User: The target is thymidylate kinase from the Terrabacteria group: MKGLFVTFEGGEGAGKSSMLHAIGKELSEEGYQVLETREPGGIEIAEKIRHVILDTSHTAMDARTEALLYAAARRQHLVEKVVPALQEGKIVLCDRFIDSSLAYQGYARGLGMDEVYKVNDFAIEHCMPELTLLFDIEPSEGLSRIAANKGREQNRLDLEEIDFHQKVHDAYHQLADKYPNRIKVINAGQSFDKVKTAAYQALRTRLPAAK

The starting design is a 94-residue minibinder: SLRERLEELLEELREEGMSPEDILIDAILALADEYEDTEYGRRLFELADEVDAAFDKPIPEELVDDVVWAILDALEDGGEEAFRAAVERVRRVI

Computed backbone of the complex, before any changes:
């Protein structure tokens, strides 16, 4: 494929959406064609699957069902939006992809990273990102950024939420250690400008010649 | 005008089948770009990230426009107190 597939990964509160947008804008100003997108969702079929996953009335949803639904949404988004853009030579910036399923469902939910990988390997048909930017932030700091006005929650709930996100953080670091050529760790605890500089520097080594 | 460009963006995203949550994120990011030379730009980037982090709660589609226009009105005419109120409206729907 002619394009470049870049994914943005990290726990909650890492600033992925704003950073992805800022990097996409800079790439566009440098003459690249850019597609900014996100998962789960991004196209109608995938959005409908996302609603099934996120509907709080689905309290009986099995963890494997959830993982399969994420993989299905990923497949459809890949086929309808990502692959065509890559074939056109675009730089695709995608907020979350296979590593999210490995970290959240595989490791933190306890399904097994190898098992979740097999499901996703089927779904993506070898369409792996060339580069994954992992925005690393301490789980407690990330959660405090998004929970600023929720007030005081029960202490037990806070501890369980922190424990889960600590597992997600651990999983992302295991993945970065396993795939150091693909996954580049960015310190998201820094100022926005410093995070952007570090992320863009990592991305710049993979850029094709601008047209 | 900015309002007209934002109306066009919202319409385009709806025609593409984007979720209310994604429409809200993209609208806030567009406003952040417009005000990037002010402190409101950074605060809007942070707000977009808050909406993204709350992805497990669907937003009613009819409320998206309400909060987007509240933000724009605050940015154009309303000052700091109106901006804080608009941000709180977003936080209540997410």
């Amino acid at each position: 494929m002619k394009g470049l597939f870049v994914t943005f990964e990290g726990g909650e509160g890492a600033g992925k959406s704003s950073m992805l947008h800022a990097i996409g804008k800079e790439l566009s100003e440098e003459g690249y064609q850019v597609l900014e997108t996100r998962e789960p969702g991004g196209i109608e079929i995938a959005e409908k699957i996302r609603h099934v996953i996120l509907d709080t009335s689905h309290t009986a949803m099995d963890a494997r069902t959830e993982a399969l639904l994420y993989a299905a949404a990923r497949r459809q988004h890949l086929v309808e939006k990502v692959v065509p853009a890559l074939q056109e030579g675009k730089i695709v910036l995608c907020d979350r992809f296979i590593d999210s399923s490995l970290a959240y469902q595989g490791y933190a939910r306890g399904l097994g990273m190898d098992e979740v990988y097999k499901v996703n390997d089927f779904a993506i048909e070898h369409c792996m990102p060339e580069l994954t930017l992992l925005f690393d932030i301490e789980p407690s700091e990330g959660l405090s950024r998004i929970a600023a006005n929720k007030g005081r929650e029960q202490n037990r709930l806070d501890l369980e939420e922190i424990d889960f996100h600590q597992k997600v953080h651990d999983a992302y670091h295991q993945l970065a250690d396993k795939y150091p050529n693909r996954i580049k760790v960015i310190n998201a605890g820094q100022s926005f400008d410093k995070v952007k500089t570090a992320a863009y520097q990592a991305l710049r080594t993979r850029l094709p010649a601008a047209k | 005008s900015l309002r007209e460009r934002l109306e066009e963006l919202l319409e385009e995203l709806r025609e593409e089948g984007m979720s209310p949550e994604d429409i809200l994120i993209d609208a806030i990011l567009a406003l952040a770009d417009e005000y990037e030379d002010t402190e409101y730009g950074r605060r809007l980037f942070e707000l977009a990230d808050e909406v993204d982090a709350a992805f497990d709660k669907p937003i009613p589609e009819e409320l998206v426009d309400d909060v987007v226009w509240a933000i724009l009105d605050a940015l154009e005419d309303g000052g700091e107190e109106a901006f804080r109120a608009a941000v709180e409206r977003v936080r209540r729907v997410i």

Where does it sit?

Model: Its second and third helices lie against target Ser17, Ser18 and His21, with acidic side chains reaching target Lys25, Arg38 and Arg50. All structures here are predictions, and every change in binding is a computational model's assessment of them, not a measurement.

User: What does the first round, Leu29→Phe/Glu88→Gln, do?

Model: It ranks higher and becomes the working design. In helix 2, binder Leu29 touches target Ser18 and His21, and the larger Phe ring also reaches Ser17. Position 88 has no lasting target contact either way, so the ring is the likelier cause, though the mutations are not tested separately.

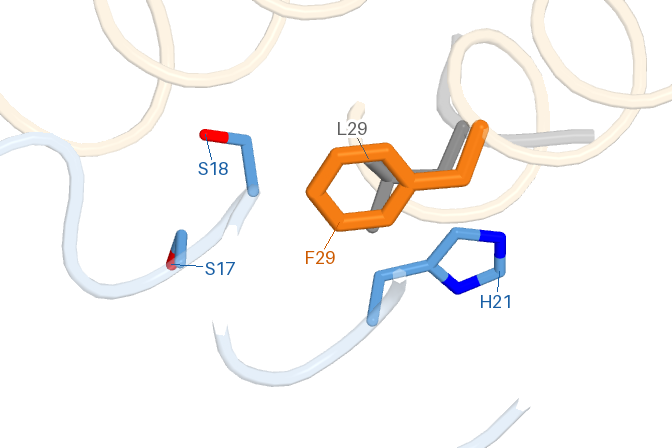
Leu29→Phe, with the old side chain gray, the new one orange, and target Ser17, Ser18 and His21 blue. Here and below, any dashes link polar atoms that lie close in one sampled model; the description keeps to bonds found in a majority of the models.

User: And Asp22→Gln/Glu36→Asp/Phe45→Ser/Asp52→Leu?

Model: This scores far below the working design, and the model cannot place it reliably. The mutations remove the charge paired with target Arg38, shorten the acid reaching Lys25, strip the ring from Ser18, His21 and Phe192, and put a hydrophobic group near Ser17. Any of these could contribute.

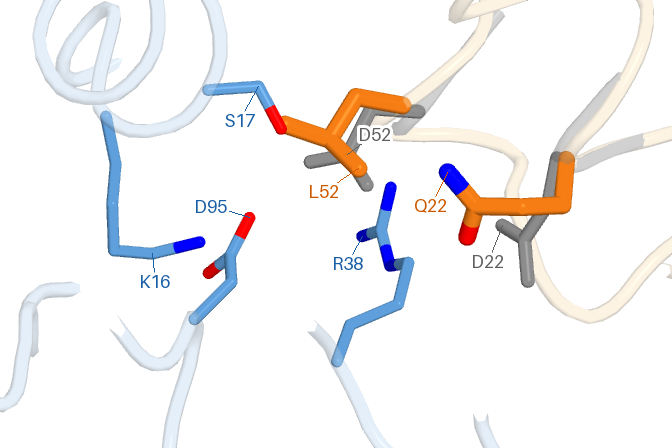
Asp52→Leu and Asp22→Gln laid onto the earlier pose, near target Lys16, Ser17, Arg38 and Asp95.

User: What about Glu16→Trp/Asp33→Asn/Phe45→Asp/Glu50→Ser?

Model: It ranks far lower, with no dependable pose. In the working design, binder Asp33 hydrogen-bonds to target His21 and forms a salt bridge with Lys25, while binder Glu50 hydrogen-bonds to target Asn149. Disturbing these may hurt, as may placing a charge beside target Phe192.

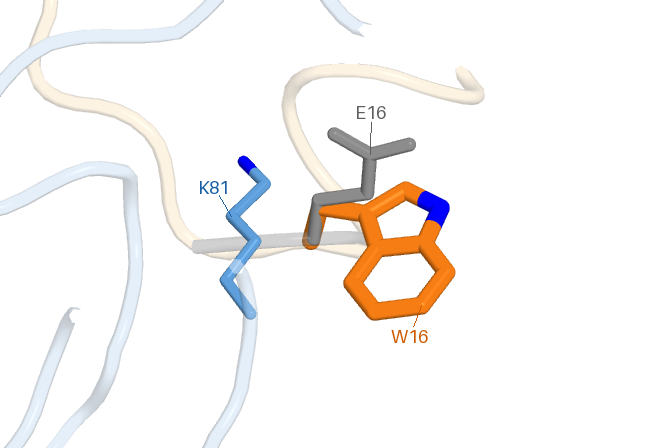
Glu16→Trp laid onto the earlier pose, near target Lys81.

User: How does Asp33→Pro fare alone?

Model: It underperforms heavily in silico, and its placement is uncertain. Proline cannot reproduce aspartate's polar bonds to target His21 and Lys25. It also lacks the backbone NH that a helix relies on, so distortion of helix 2 is another plausible cause.

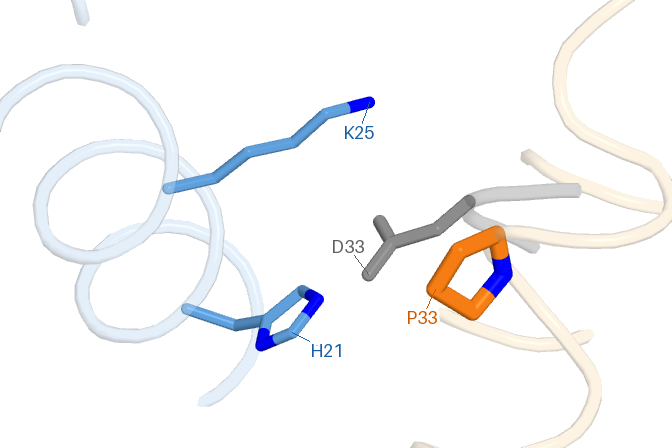
Asp33→Pro beside target His21 and Lys25.

User: And Phe29→Met/Asp33→Thr?

Model: The pair scores far below the working design and yields no trustworthy complex. A flexible chain replaces the flat ring, and a neutral side chain replaces the partner of target Lys25. Both original residues lie against target His21, so that patch probably loses support from both.

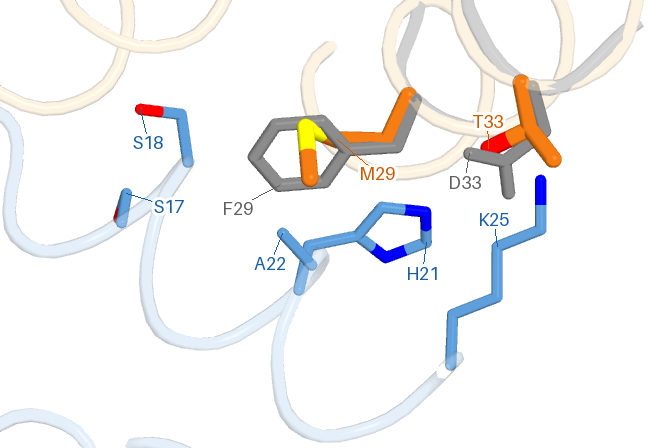
Phe29→Met/Asp33→Thr laid onto the earlier pose, with target Ser17, Ser18, His21 and Lys25.

User: What happens with Asp33→Tyr/Phe55→Trp?

Model: It ranks far lower, without a reliable pose. Binder Phe55 only grazes target Arg50, so it has little contact to lose, although tryptophan might not fit there. Tyr33 trades the compact acid at target His21 and Lys25 for a bulky neutral ring, which may matter more.

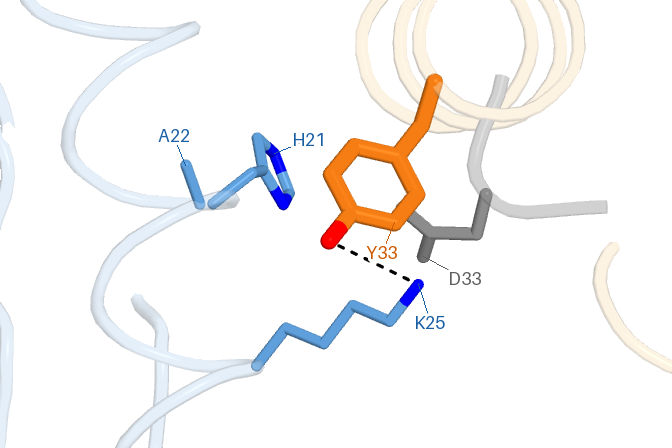
Asp33→Tyr near target His21, Ala22 and Lys25.

User: And Phe55→Tyr/Pro58→Leu?

Model: This outperforms the working design in silico, and both loop mutations carry forward. Tyr55 rests against target Arg38, Pro40 and Arg50, hydrogen-bonds to the backbone of Pro40, and uses its own backbone to bond with Arg50. Where Pro58 has no persistent contact, Leu58 meets target His51 and Leu54. The added hydroxyl and the hydrophobic reach could both help.

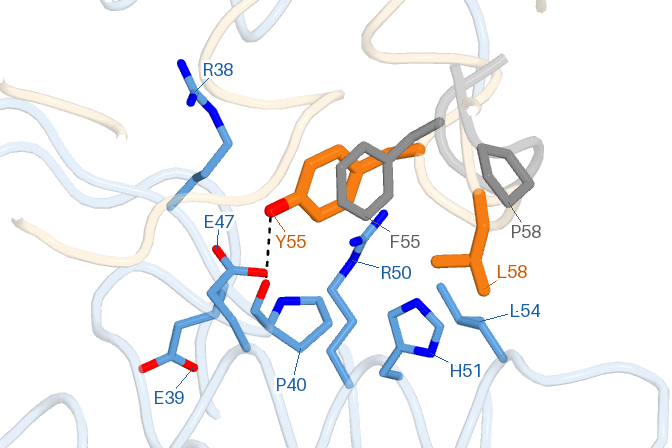
Phe55→Tyr/Pro58→Leu with target Arg38, Pro40, Arg50, His51 and Leu54.

User: What does Ile25→Tyr/Asp33→Gln give?

Model: A design that ranks far lower and cannot be positioned with confidence. Binder Ile25 sits against target Arg38, where tyrosine may be too large. Gln33 can hydrogen-bond but offers target Lys25 no negative charge.

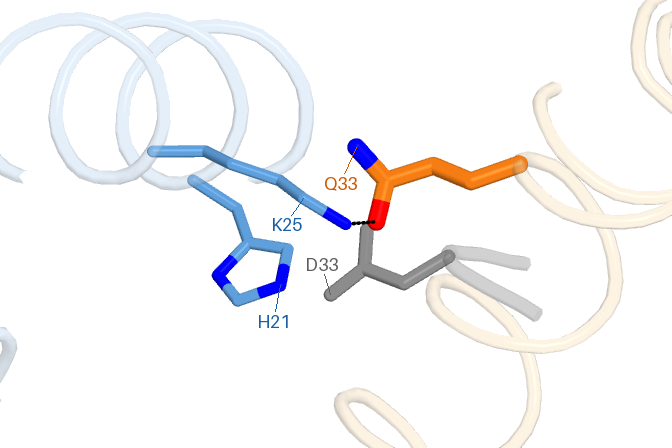
Asp33→Gln beside target His21 and Lys25.

User: How about Phe45→Leu?

Model: It scores above the working design and is kept. In helix 3, leucine retains the ring's contacts with target Ser18 and Phe192 but gives up His21. A smaller hydrophobic group may fit more comfortably, though the contacts alone do not explain the gain.

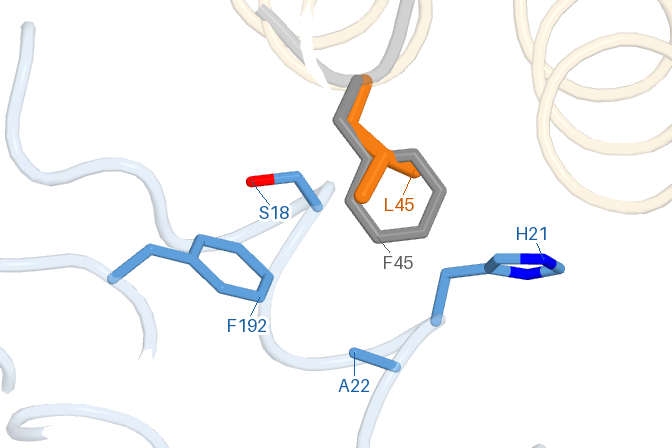
Phe45→Leu among target Ser18, His21, Ala22 and Phe192.

User: And Gly17→Ala/Met18→Gln/Asp22→Asn/Ala53→Arg?

Model: It ranks about level, so the working design stays. Ala17 touches target Glu44, Gln18 adds a hydrogen bond to the backbone of target Gly42, and Arg53 meets target Ile146 as alanine does. Asn22 exchanges a salt bridge with target Arg38 for hydrogen bonds to Arg38 and Glu47, while binder Glu50 loses its bond to target Asn149. Gains and losses may cancel.

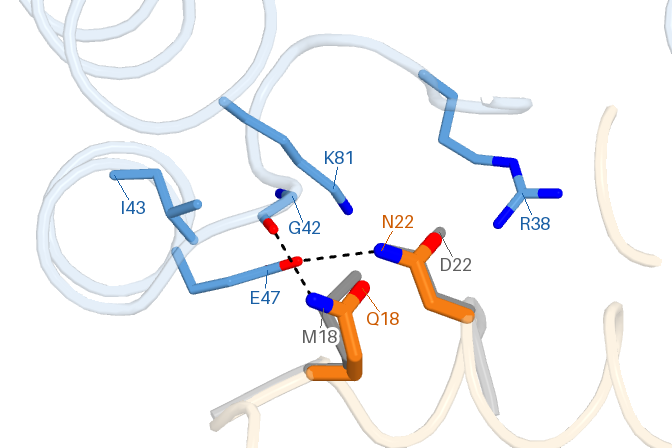
Asp22→Asn and Met18→Gln near target Arg38, Gly42 and Glu47.

User: What about Glu21→Ile/Phe29→Leu/Asp33→Lys/Asp56→Phe?

Model: It underperforms by a wide margin in silico. Ile21 loses the salt bridge to target Arg50, and Leu29 keeps only target His21. Lys33 loses the bonds to target His21 and Lys25, bringing a positive charge toward a positive site. Phe56 gains packing against target Pro40, Leu54, Tyr70 and Arg96, apparently too little to compensate.

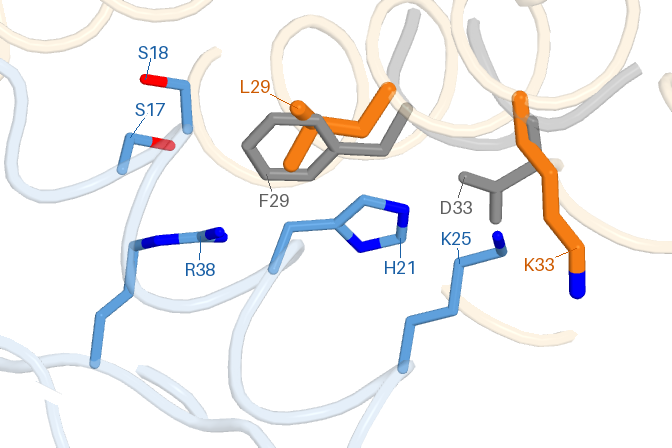
Phe29→Leu and Asp33→Lys with target Ser17, Ser18, His21 and Lys25.

User: And Met18→Phe/Ile94→Val?

Model: The ranking is essentially unchanged, and the pair is not adopted. Binder Phe18 touches target Gly41 as well as Gly42, while Val94 loses a marginal contact with target Lys150. Binder Tyr55 also loses its hydrogen bond to target Pro40.

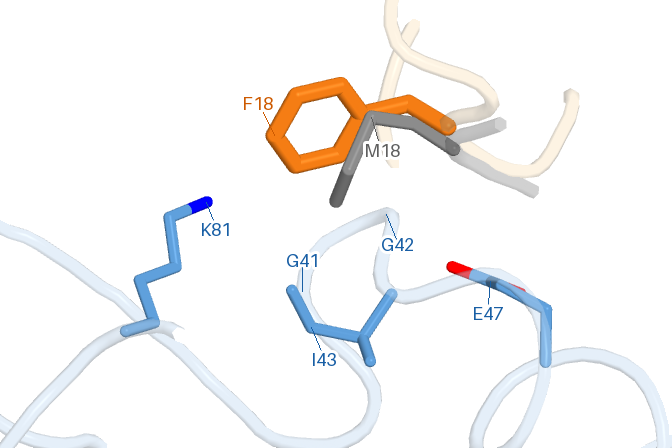
Met18→Phe near target Gly41, Gly42 and Ile43.

User: What does Met18→Phe/Asp22→Ala/Ile25→Met/Leu63→Ser do?

Model: It ranks higher, and all four mutations enter the working design. Phe18 stays on target Gly42, Met25 has only a faint contact with target Arg38 and Ser17, and position 63 remains without a stable contact. Ala22 gives up the salt bridge to target Arg38 but removes a negative charge near target Glu47, and binder Ser19 now hydrogen-bonds to target Glu47 and Arg50. Less repulsion and these new bonds may outweigh the losses, which include binder Tyr55's contact with target Pro40. No single mutation can take the credit.

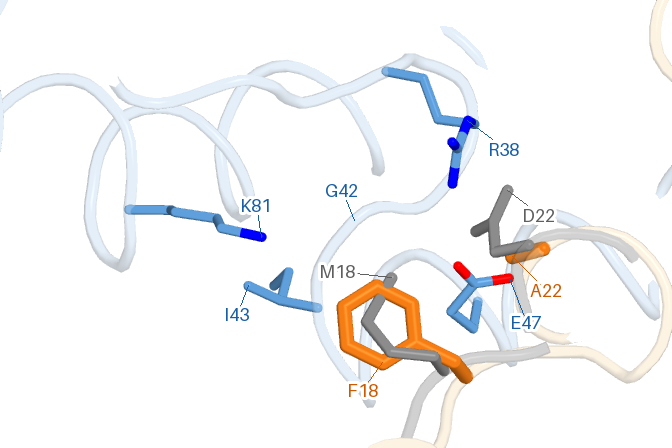
Met18→Phe and Asp22→Ala near target Arg38, Gly42 and Glu47.

User: And Ser19→Gln/Leu58→Asp?

Model: This scores far below the working design. Gln19 bonds to target Glu47 through its backbone but loses Arg50. Asp58 abandons leucine's packing against target His51 and Leu54, and binder Tyr55 no longer lies against target Arg38 and Arg50. A short, charged side chain probably suits that patch poorly, though either mutation could be responsible.

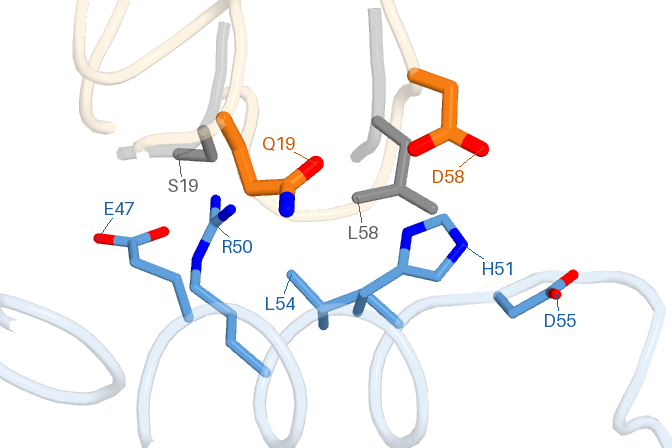
Ser19→Gln/Leu58→Asp with target Glu47, Arg50, His51 and Leu54.

User: How does Phe29→Ser fare?

Model: It ranks lower, so Phe29 stays. Serine keeps target His21 but cannot span to Ser17 and Ser18. Binder Leu45 also loses target Phe192, and hydrogen bonds shift elsewhere. As a lone mutation, it suggests that the ring's broad coverage matters.

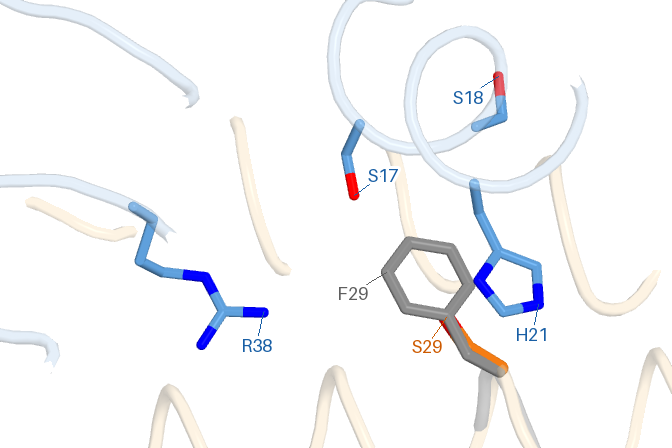
Phe29→Ser beside target Ser17, Ser18, His21 and Arg38.

User: Which design is best overall?

Model: The one from round thirteen, which ranks far higher than the start and has a confidently predicted interface. It carries Met18→Phe/Asp22→Ala/Ile25→Met/Leu29→Phe/Phe45→Leu/Phe55→Tyr/Pro58→Leu/Leu63→Ser/Glu88→Gln.

Its sequence is: SLRERLEELLEELREEGFSPEAILMDAIFALADEYEDTEYGRRLLELADEVDAAYDKLIPEESVDDVVWAILDALEDGGEEAFRAAVQRVRRVI

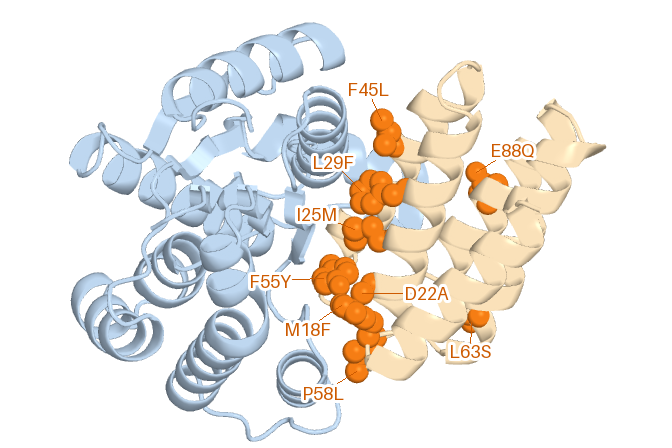
The final complex, with the target pale blue, the binder pale orange, and side chains that differ from the start as orange spheres.

User: So what does this target want from a binder?

Model: The predictions favor hydrophobic packing flanked by well-placed acids. The packing comes from an aromatic ring at binder position 29 across target Ser17, Ser18 and His21, and leucine rather than phenylalanine at 45 against target Phe192. In the loop, they favor Tyr55 against target Arg38 and Arg50 together with Leu58 against target His51 and Leu54.

Binder Glu21, Asp26 and Asp33 pair with target Arg50, Arg38 and Lys25 respectively, and binder Asp49 and Asp52 hydrogen-bond to target Ser18 and Ser17. Position 22, near target Glu47, can do without its charge, and a small polar Ser19 links target Glu47 and Arg50.

The predictions disfavor shrinking Phe29. Every variant replacing Asp33 also ranks far lower, although only proline is tested alone. Polar or charged residues at 45 and 58 look worth avoiding too, with the caution that this evidence comes from combined mutations.